Target, a two-component system response regulator from unclassified Deltaproteobacteria: MADDDLDYHLIVKCALEEVGFRGVLQEVRDGAELMDFLNRRGRHKNAKLPDLIILDLNMPVMDGRSALLKINEDPQLRSIPVAVLTTSSSAEDMEFCKRFTGCSFSIKPATYQEWTKSIQKILRICLPSQ

Starting minibinder: SARRDAQQQAAFEAFMAGHRERKSIKRRYEREGGGISREEYRRILEEDRQANAREFERSMRELRAA

The predicted pose of the binder on its target:
Amino acid sequence: MADDDLDYHLIVKCALEEVGFRGVLQEVRDGAELMDFLNRRGRHKNAKLPDLIILDLNMPVMDGRSALLKINEDPQLRSIPVAVLTTSSSAEDMEFCKRFTGCSFSIKPATYQEWTKSIQKILRICLPSQ
Amino acid sequence: SARRDAQQQAAFEAFMAGHRERKSIKRRYEREGGGISREEYRRILEEDRQANAREFERSMRELRAA
């Protein structure tokens, strides 16, 4: 999960626990750190590629829009599902995300139940197993 | 249960109220400055964020165990 605000990392962690998620949540705070993680650079040199990226668009250093472009340009990364979960209600941001295969767009909800439902939907769409 | 769901929402609302207050303080400080250093300002906000987070985690853990 890539977001500069640690409060949202906690909300997502709690929502994942609420829906019974058993996987690993890795946390990064900007687009540059996300790209270091995906390319296994620096403190992320031993990281494994994630099965799902939860991405905020409004981050310092490198924003989520730039990170999404870089992911899509790399054939090894572009197949990873990206769930954009952001405070932005901009129609431009929503249309931007629609240009990327396997990218979903959601606005950060107002209630805890909406958060758990959004997380369940993201997991169902992006991690379909059976 | 409906009672557990309502208690979870109340804990979430308290957490989000603290979150919004910190964002408001941050915007005001960046716009107007303050009577304190930037380092002290950041330390105070981070301490408040951590306290708010611990309270939320505690509440959610208790409600999940109930």

All structures and outcomes described here are computed predictions, not laboratory measurements.

## Candidate 1

Q: How does the starting binder fare with p.Gln9Asp + p.Ala11Val + p.Ser24Ala?

A: It ranks higher and becomes the running best. On the binder's first helix, Gln9 lies against target Thr111 and hydrogen-bonds to the backbone of target Tyr112. Asp9 gives up Thr111 but bonds to the target backbone at both Tyr112 and Gln113, and binder Gln8 also gains a bond to Gln113. A short carboxylate suits backbone amides near the start of a helix, which may explain the gain. Positions 11 and 24 make no lasting target contact, though their contribution cannot be excluded.

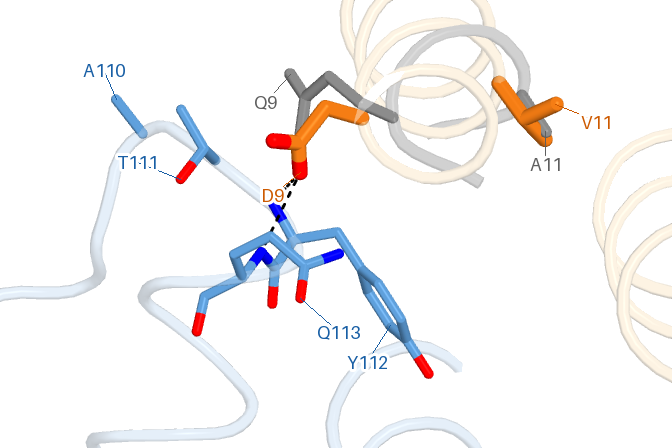
Binder p.Gln9Asp + p.Ala11Val, with old side chains in gray, new ones in orange, and target Ala110, Thr111, Tyr112 and Gln113 in blue. Here and below, any dashes link polar atoms that lie close in one sampled model; the discussion ignores those that don't recur across predictions.

## Candidate 2

Q: What is the effect of p.Arg42Asp + p.Asn52Gln + p.Met60Ile?

A: The ranking hardly moves, and the running best stays. Of these second-helix positions, only 60 steadily meets the target: methionine touches Cys14 and Tyr112, isoleucine only Tyr112. Binder Phe12, Arg49 and Phe56 gain contacts while binder Asp5 loses its backbone hydrogen bond to target Gln113, with no clear net benefit.

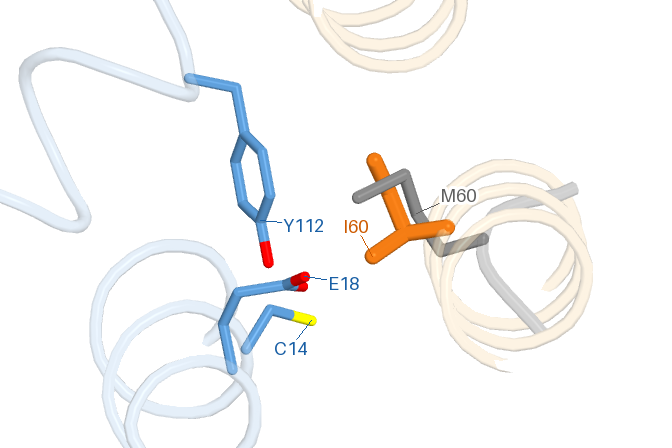
Binder p.Met60Ile beside target Cys14, Glu18 and Tyr112.

## Candidate 3

Q: What follows from p.Lys26Gln + p.Tyr41Asn?

A: The modelled interface improves, and both replacements are carried forward. Neither position 26 on the binder's first helix nor 41 on its second holds a target contact, before or after, so the contacts do not explain the gain.

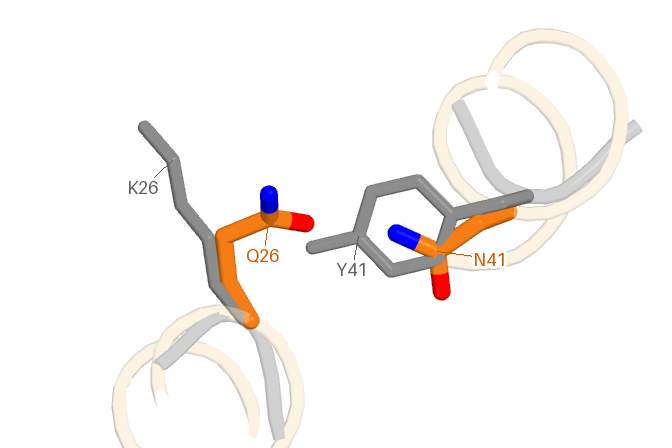
Binder p.Lys26Gln + p.Tyr41Asn, with no target residue near enough to draw.

## Candidate 4

Q: How does p.His19Leu + p.Lys23Met compare with the running best?

A: It is predicted to bind more weakly and is set aside. Binder His19 hydrogen-bonds to target Asp7 and rests against Tyr8, whereas leucine merely touches Asp7. Methionine at 23 loses the lysine's salt bridge to target Asp5. Nonpolar side chains probably serve this acidic patch poorly, since they offer its carboxylates neither a hydrogen bond nor an opposite charge.

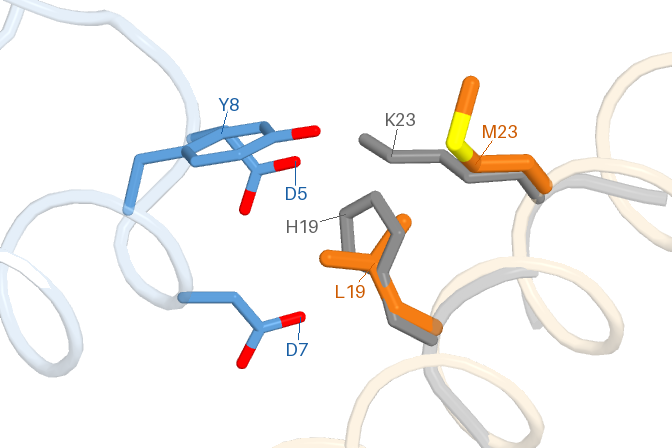
Binder p.His19Leu + p.Lys23Met with target Asp5, Asp7 and Tyr8.

## Candidate 5

Q: What happens with p.Phe12Tyr + p.Phe15Asn + p.Arg22Lys?

A: The candidate ranks far lower and is dropped. It cannot be placed reliably on the target, so its new contacts are unknown. In the running best, binder Phe12 nestles among target Ile11, Thr111, Tyr112 and Trp115, binder Phe15 covers target Asp7, Leu10 and Ile11, and binder Arg22 forms a salt bridge with Asp7. Adding polarity to this largely hydrophobic core is a plausible cause, but no replacement is tested alone.

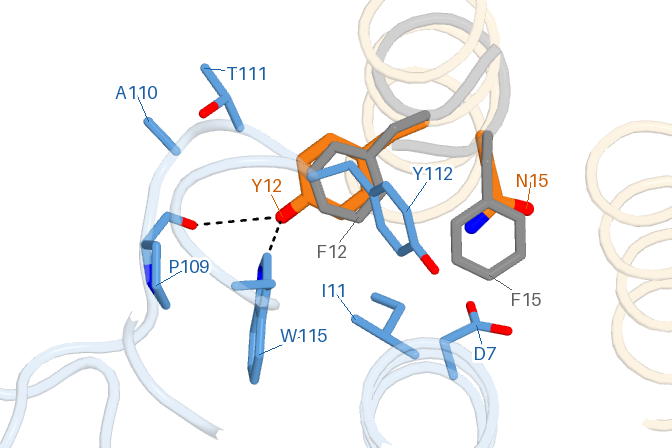
Binder p.Phe12Tyr + p.Phe15Asn with target residues including Asp7, Ile11, Tyr112 and Trp115.

## Candidate 6

Q: Where does p.His19Phe + p.Lys23Arg + p.Arg49His leave the design?

A: The modelled interface deteriorates sharply, so nothing is kept. Binder Phe19 lies over target Asp5, Asp7 and Tyr8 but cannot make histidine's hydrogen bond. Binder Arg23, although still positive, loses the salt bridge and only grazes target Asp5 and Tyr8. Binder His49 retains contact with target Leu6 and Asp7 and adds a hydrogen bond to Asp7, apparently too little to compensate.

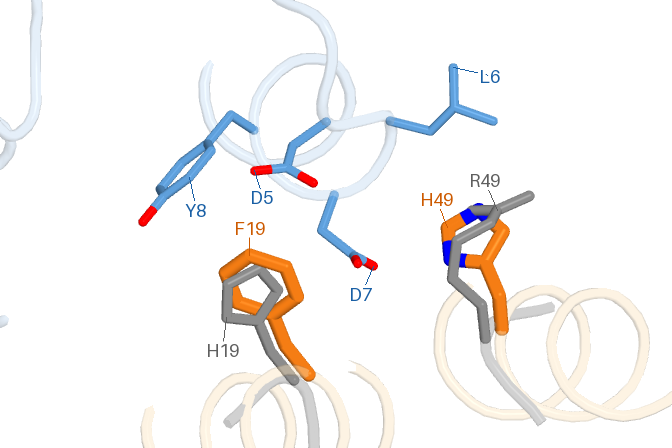
Binder p.His19Phe + p.Arg49His near target Asp5, Leu6, Asp7 and Tyr8.

## Candidate 7

Q: What does the model make of p.Gln8Phe + p.Glu57Ala?

A: The predicted effect is roughly neutral, leaving the running best in place. Binder Phe8 still leans on target Tyr112 but lacks glutamine's hydrogen bonds to Glu18 and Gln113, and binder Ala57 no longer reaches target Leu10. New hydrogen bonds from binder Arg64 to target Tyr112 and the Cys14 backbone may offset these losses.

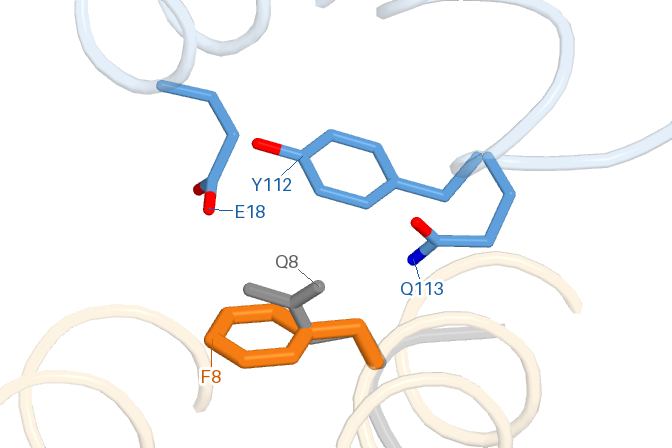
Binder p.Gln8Phe beside target Glu18, Tyr112 and Gln113.

## Candidate 8

Q: How does p.Asp5Tyr + p.Phe15His + p.His19Asn fare?

A: By the model, it is less likely to bind, and it is not adopted. Binder Tyr5 meets target Gln113 much as aspartate does. Binder His15 gains a hydrogen bond to the target's Asp7 backbone but loses Leu10, while binder Asn19 bonds to target Asp5 and Asp7 but leaves Tyr8. The added polar bonds may not repay the lost packing.

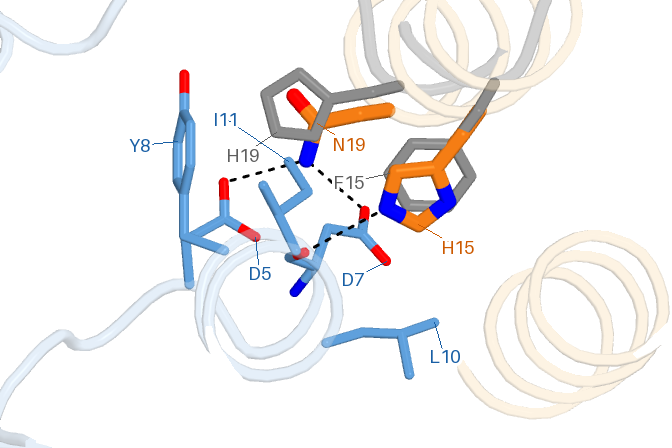
Binder p.Phe15His + p.His19Asn with target Asp5, Asp7, Tyr8, Leu10 and Ile11.

## Candidate 9

Q: What comes of p.Asp9Pro + p.Lys23Asn?

A: The predicted effect is strongly negative, and the running best stands. Proline loses binder Asp9's bonds to the target backbone at Tyr112 and Gln113, and nearby binder Asp5 and Gln8 also let go of Gln113. Lacking an amide hydrogen, proline may distort this stretch of helix. Binder Asn23 also forfeits the salt bridge to target Asp5, so the blame may be shared.

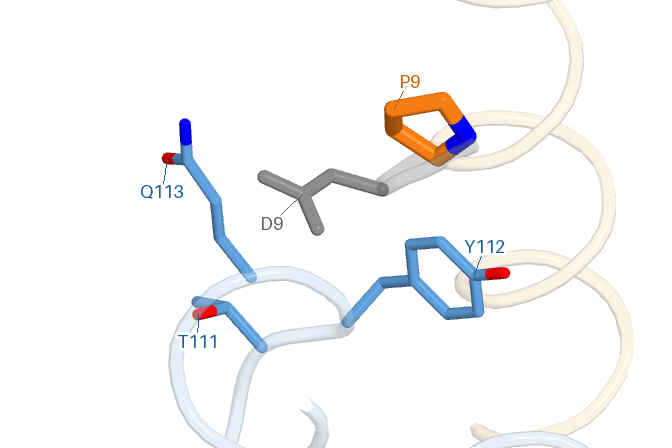
Binder p.Asp9Pro near target Thr111, Tyr112 and Gln113.

## Candidate 10

Q: How does p.Phe15Val + p.His19Arg rank?

A: It comes out about level and is not carried forward. The smaller binder Val15 only brushes target Leu10. Binder Arg19 stays against target Asp7 and Tyr8, trading histidine's hydrogen bond for a salt bridge to target Asp5. That pairing, with new packing by binder Phe12, Met16 and Ala53, may make up for the missing ring.

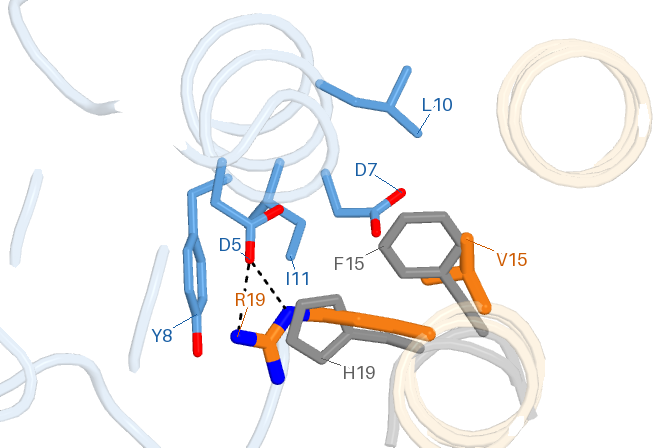
Binder p.Phe15Val + p.His19Arg with target Asp5, Asp7, Tyr8, Leu10 and Ile11.

## Candidate 11

Q: What is predicted for p.Asp9Tyr + p.Phe12Tyr?

A: This candidate is predicted to bind much more weakly and is discarded. Binder Tyr9 rests on target Thr111 without aspartate's bonds to the target backbone. Binder Tyr12 keeps phenylalanine's neighbours and adds a hydrogen bond to target Trp115. The visible loss is mainly at position 9, but burying a hydroxyl at 12 could also be costly, as candidate 5 shares that replacement.

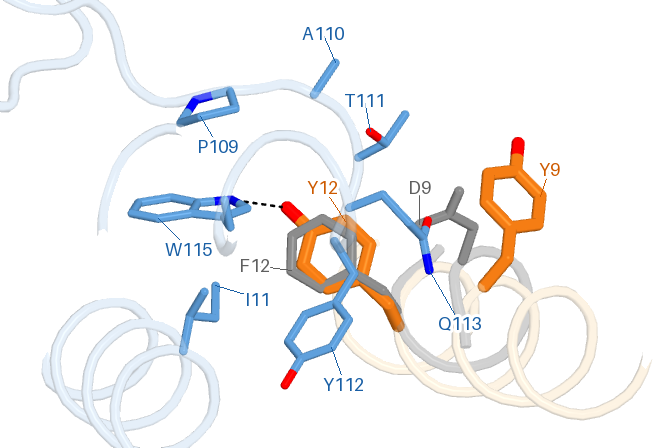
Binder p.Asp9Tyr + p.Phe12Tyr with target residues including Thr111, Tyr112, Gln113 and Trp115.

## Candidate 12

Q: What results from p.Lys23Glu + p.Arg49Asn + p.Phe56Ile?

A: The design is far less likely to bind, by the model, and is set aside. No dependable bound arrangement emerges, so any explanation rests on the old contacts. Glutamate puts a negative charge where binder Lys23 pairs with target Asp5, inviting repulsion. The other replacements shrink binder Arg49, which lies along target Leu6 and Asp7, and binder Phe56, which covers target Leu10 and Cys14.

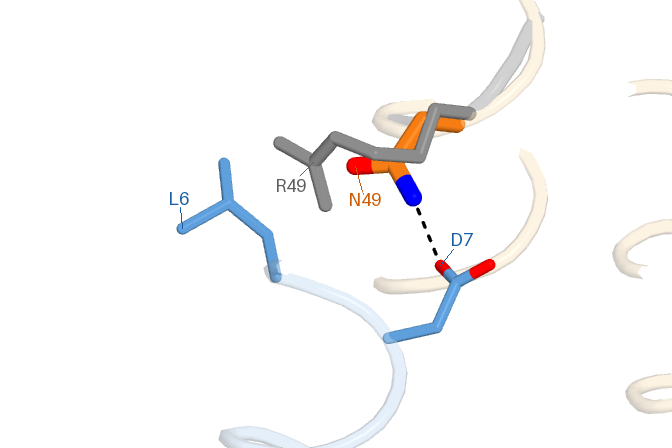
Binder p.Arg49Asn beside target Leu6 and Asp7.

## Candidate 13

Q: How does the design respond to p.Gln8Phe + p.Met60Tyr?

A: It ranks lower, so the running best is unchanged. Binder Phe8 again sacrifices the hydrogen bonds to target Glu18 and Gln113. Binder Tyr60 keeps methionine's target partners, Cys14 and Tyr112, and hydrogen-bonds to both. Since Phe8 is tolerated in candidate 7, the bulky tyrosine may be at fault, though the contacts do not show why.

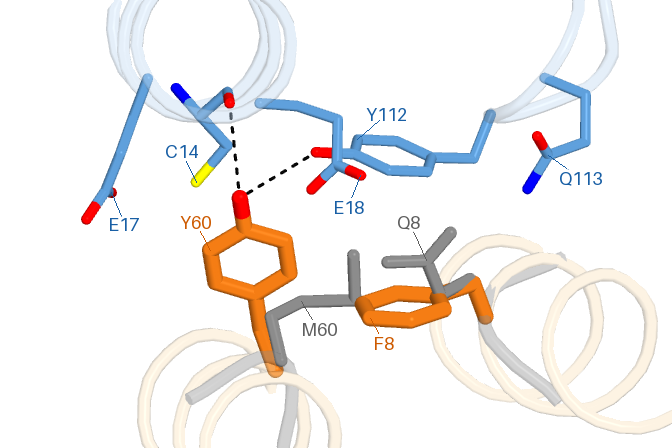
Binder p.Gln8Phe + p.Met60Tyr with target Cys14, Glu17, Glu18, Tyr112 and Gln113.

## Candidate 14

Q: What is the outcome of p.Asp5His + p.Arg49Tyr + p.Glu57Asn?

A: The modelled interface deteriorates, and these replacements are dropped. Binder His5 still meets target Gln113, binder Tyr49 still lies on target Leu6 and Asp7, and binder Asn57 keeps only a glancing contact with target Leu10. These small shifts explain little, although removing arginine's positive charge beside Asp7 may matter.

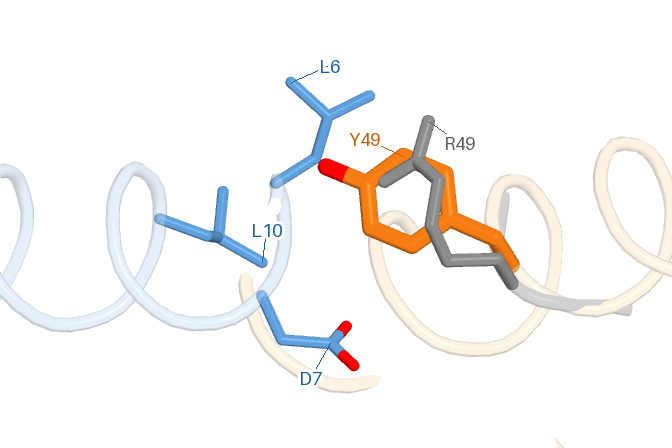
Binder p.Arg49Tyr near target Leu6, Asp7 and Leu10.

## Candidate 15

Q: What happens with p.Asn52Gln + p.Met60Ile?

A: The predicted effect is positive, and this becomes the running best. Binder Gln52 has no stable target contact, and Ile60 keeps target Tyr112 while releasing Cys14. Binder Phe56 now also reaches Tyr112, binder Phe12 adds target Ala110, and binder Glu57 forms a salt bridge with target Lys13. Compact isoleucine may let its neighbours settle closer. Candidate 2 includes the same pair, hinting that p.Arg42Asp cancels the benefit there, but it also lacks candidate 3's replacements.

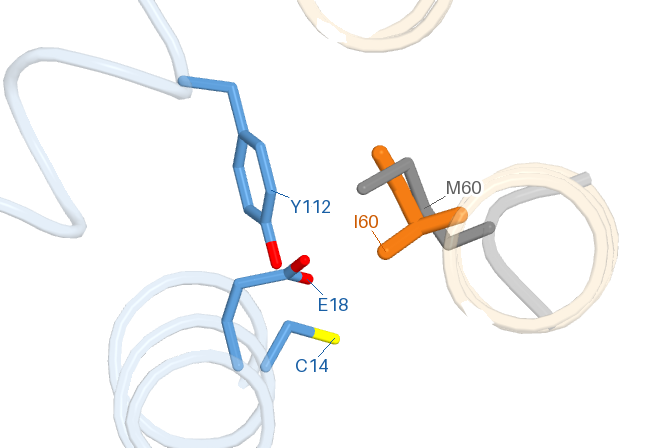
Binder p.Met60Ile with target Cys14, Glu18 and Tyr112.

## Candidate 16

Q: How does p.Asp5Gly + p.Ile60Thr compare with the running best?

A: It ranks much lower and is not kept. Binder Gly5 scarcely reaches target Gln113, and binder Thr60 loses target Tyr112, only skimming Cys14. Threonine is branched like isoleucine but smaller and polar, and glycine tends to loosen helices, so both could contribute.

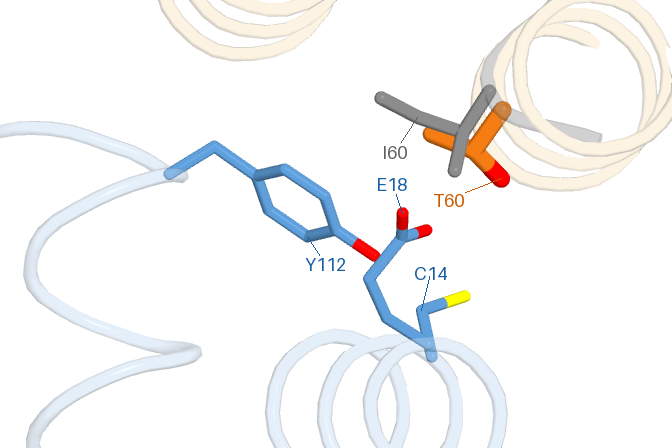
Binder p.Ile60Thr beside target Cys14, Glu18 and Tyr112.

## Candidate 17

Q: What follows from p.Phe15Asn + p.Arg64Leu?

A: Binding is predicted to be far weaker, and the running best stays. The model finds no trustworthy placement for this binder. Leucine cannot reproduce binder Arg64's salt bridges to target Glu17 and Glu18, or its side-chain hydrogen bond to the Cys14 backbone. As in candidate 5, binder Asn15 is probably a poor match for target Leu10 and Ile11. The two effects cannot be separated.

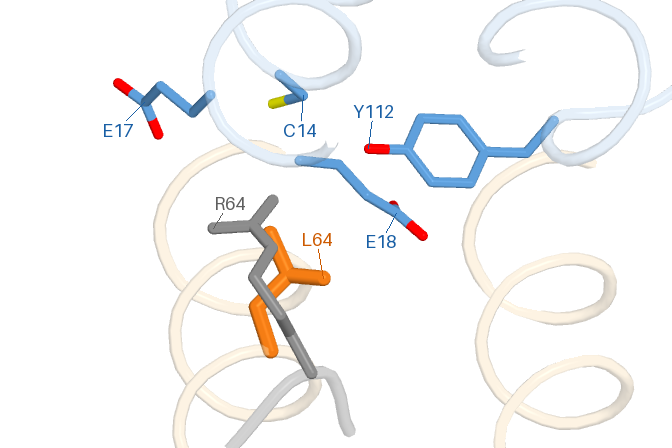
Binder p.Arg64Leu with target Cys14, Glu17, Glu18 and Tyr112.

## The overall best

Candidate 15 is the overall best and ranks far higher than the start, with a confidently predicted interface. It carries p.Gln9Asp + p.Ala11Val + p.Ser24Ala + p.Lys26Gln + p.Tyr41Asn + p.Asn52Gln + p.Met60Ile.

Final sequence: SARRDAQQDAVFEAFMAGHRERKAIQRRYEREGGGISREENRRILEEDRQAQAREFERSIRELRAA

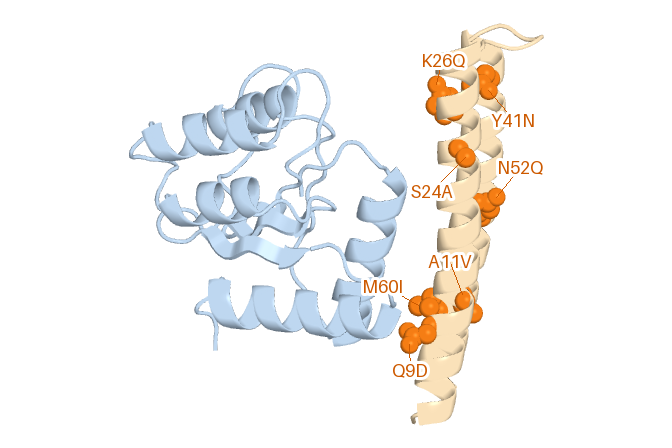
The whole final complex, with the target pale blue, the binder pale orange and side chains that differ from the start as orange spheres.

## What this target wants

Because the replacements come in groups, preferences at single positions are inferences. At the centre, the predictions favor hydrophobic binder side chains: Phe12 among target Ile11, Tyr112 and Trp115, Phe15 and Phe56 over target Leu10, and Ile60 against target Tyr112. Beside this core, they favor a short hydrogen-bond acceptor, binder Asp9, facing the target backbone at Tyr112 and Gln113.

The target's acidic patches appear to want positive charges and hydrogen-bond donors. Binder His19, Arg22, Lys23 and Arg49 serve the patch at target Asp5 and Asp7, while binder Arg61 and Arg64 serve the one at target Glu17 and Glu18.

On the binder, the predictions argue against replacing Lys23, and against proline or tyrosine at 9, tyrosine at 12, polar residues at 15, nonpolar residues at 19, and threonine or tyrosine at 60. Valine at 15 is tolerated alongside arginine at 19. Above all, they favor preserving the core packing and charge pairs, since several candidates gain hydrogen bonds and still rank lower.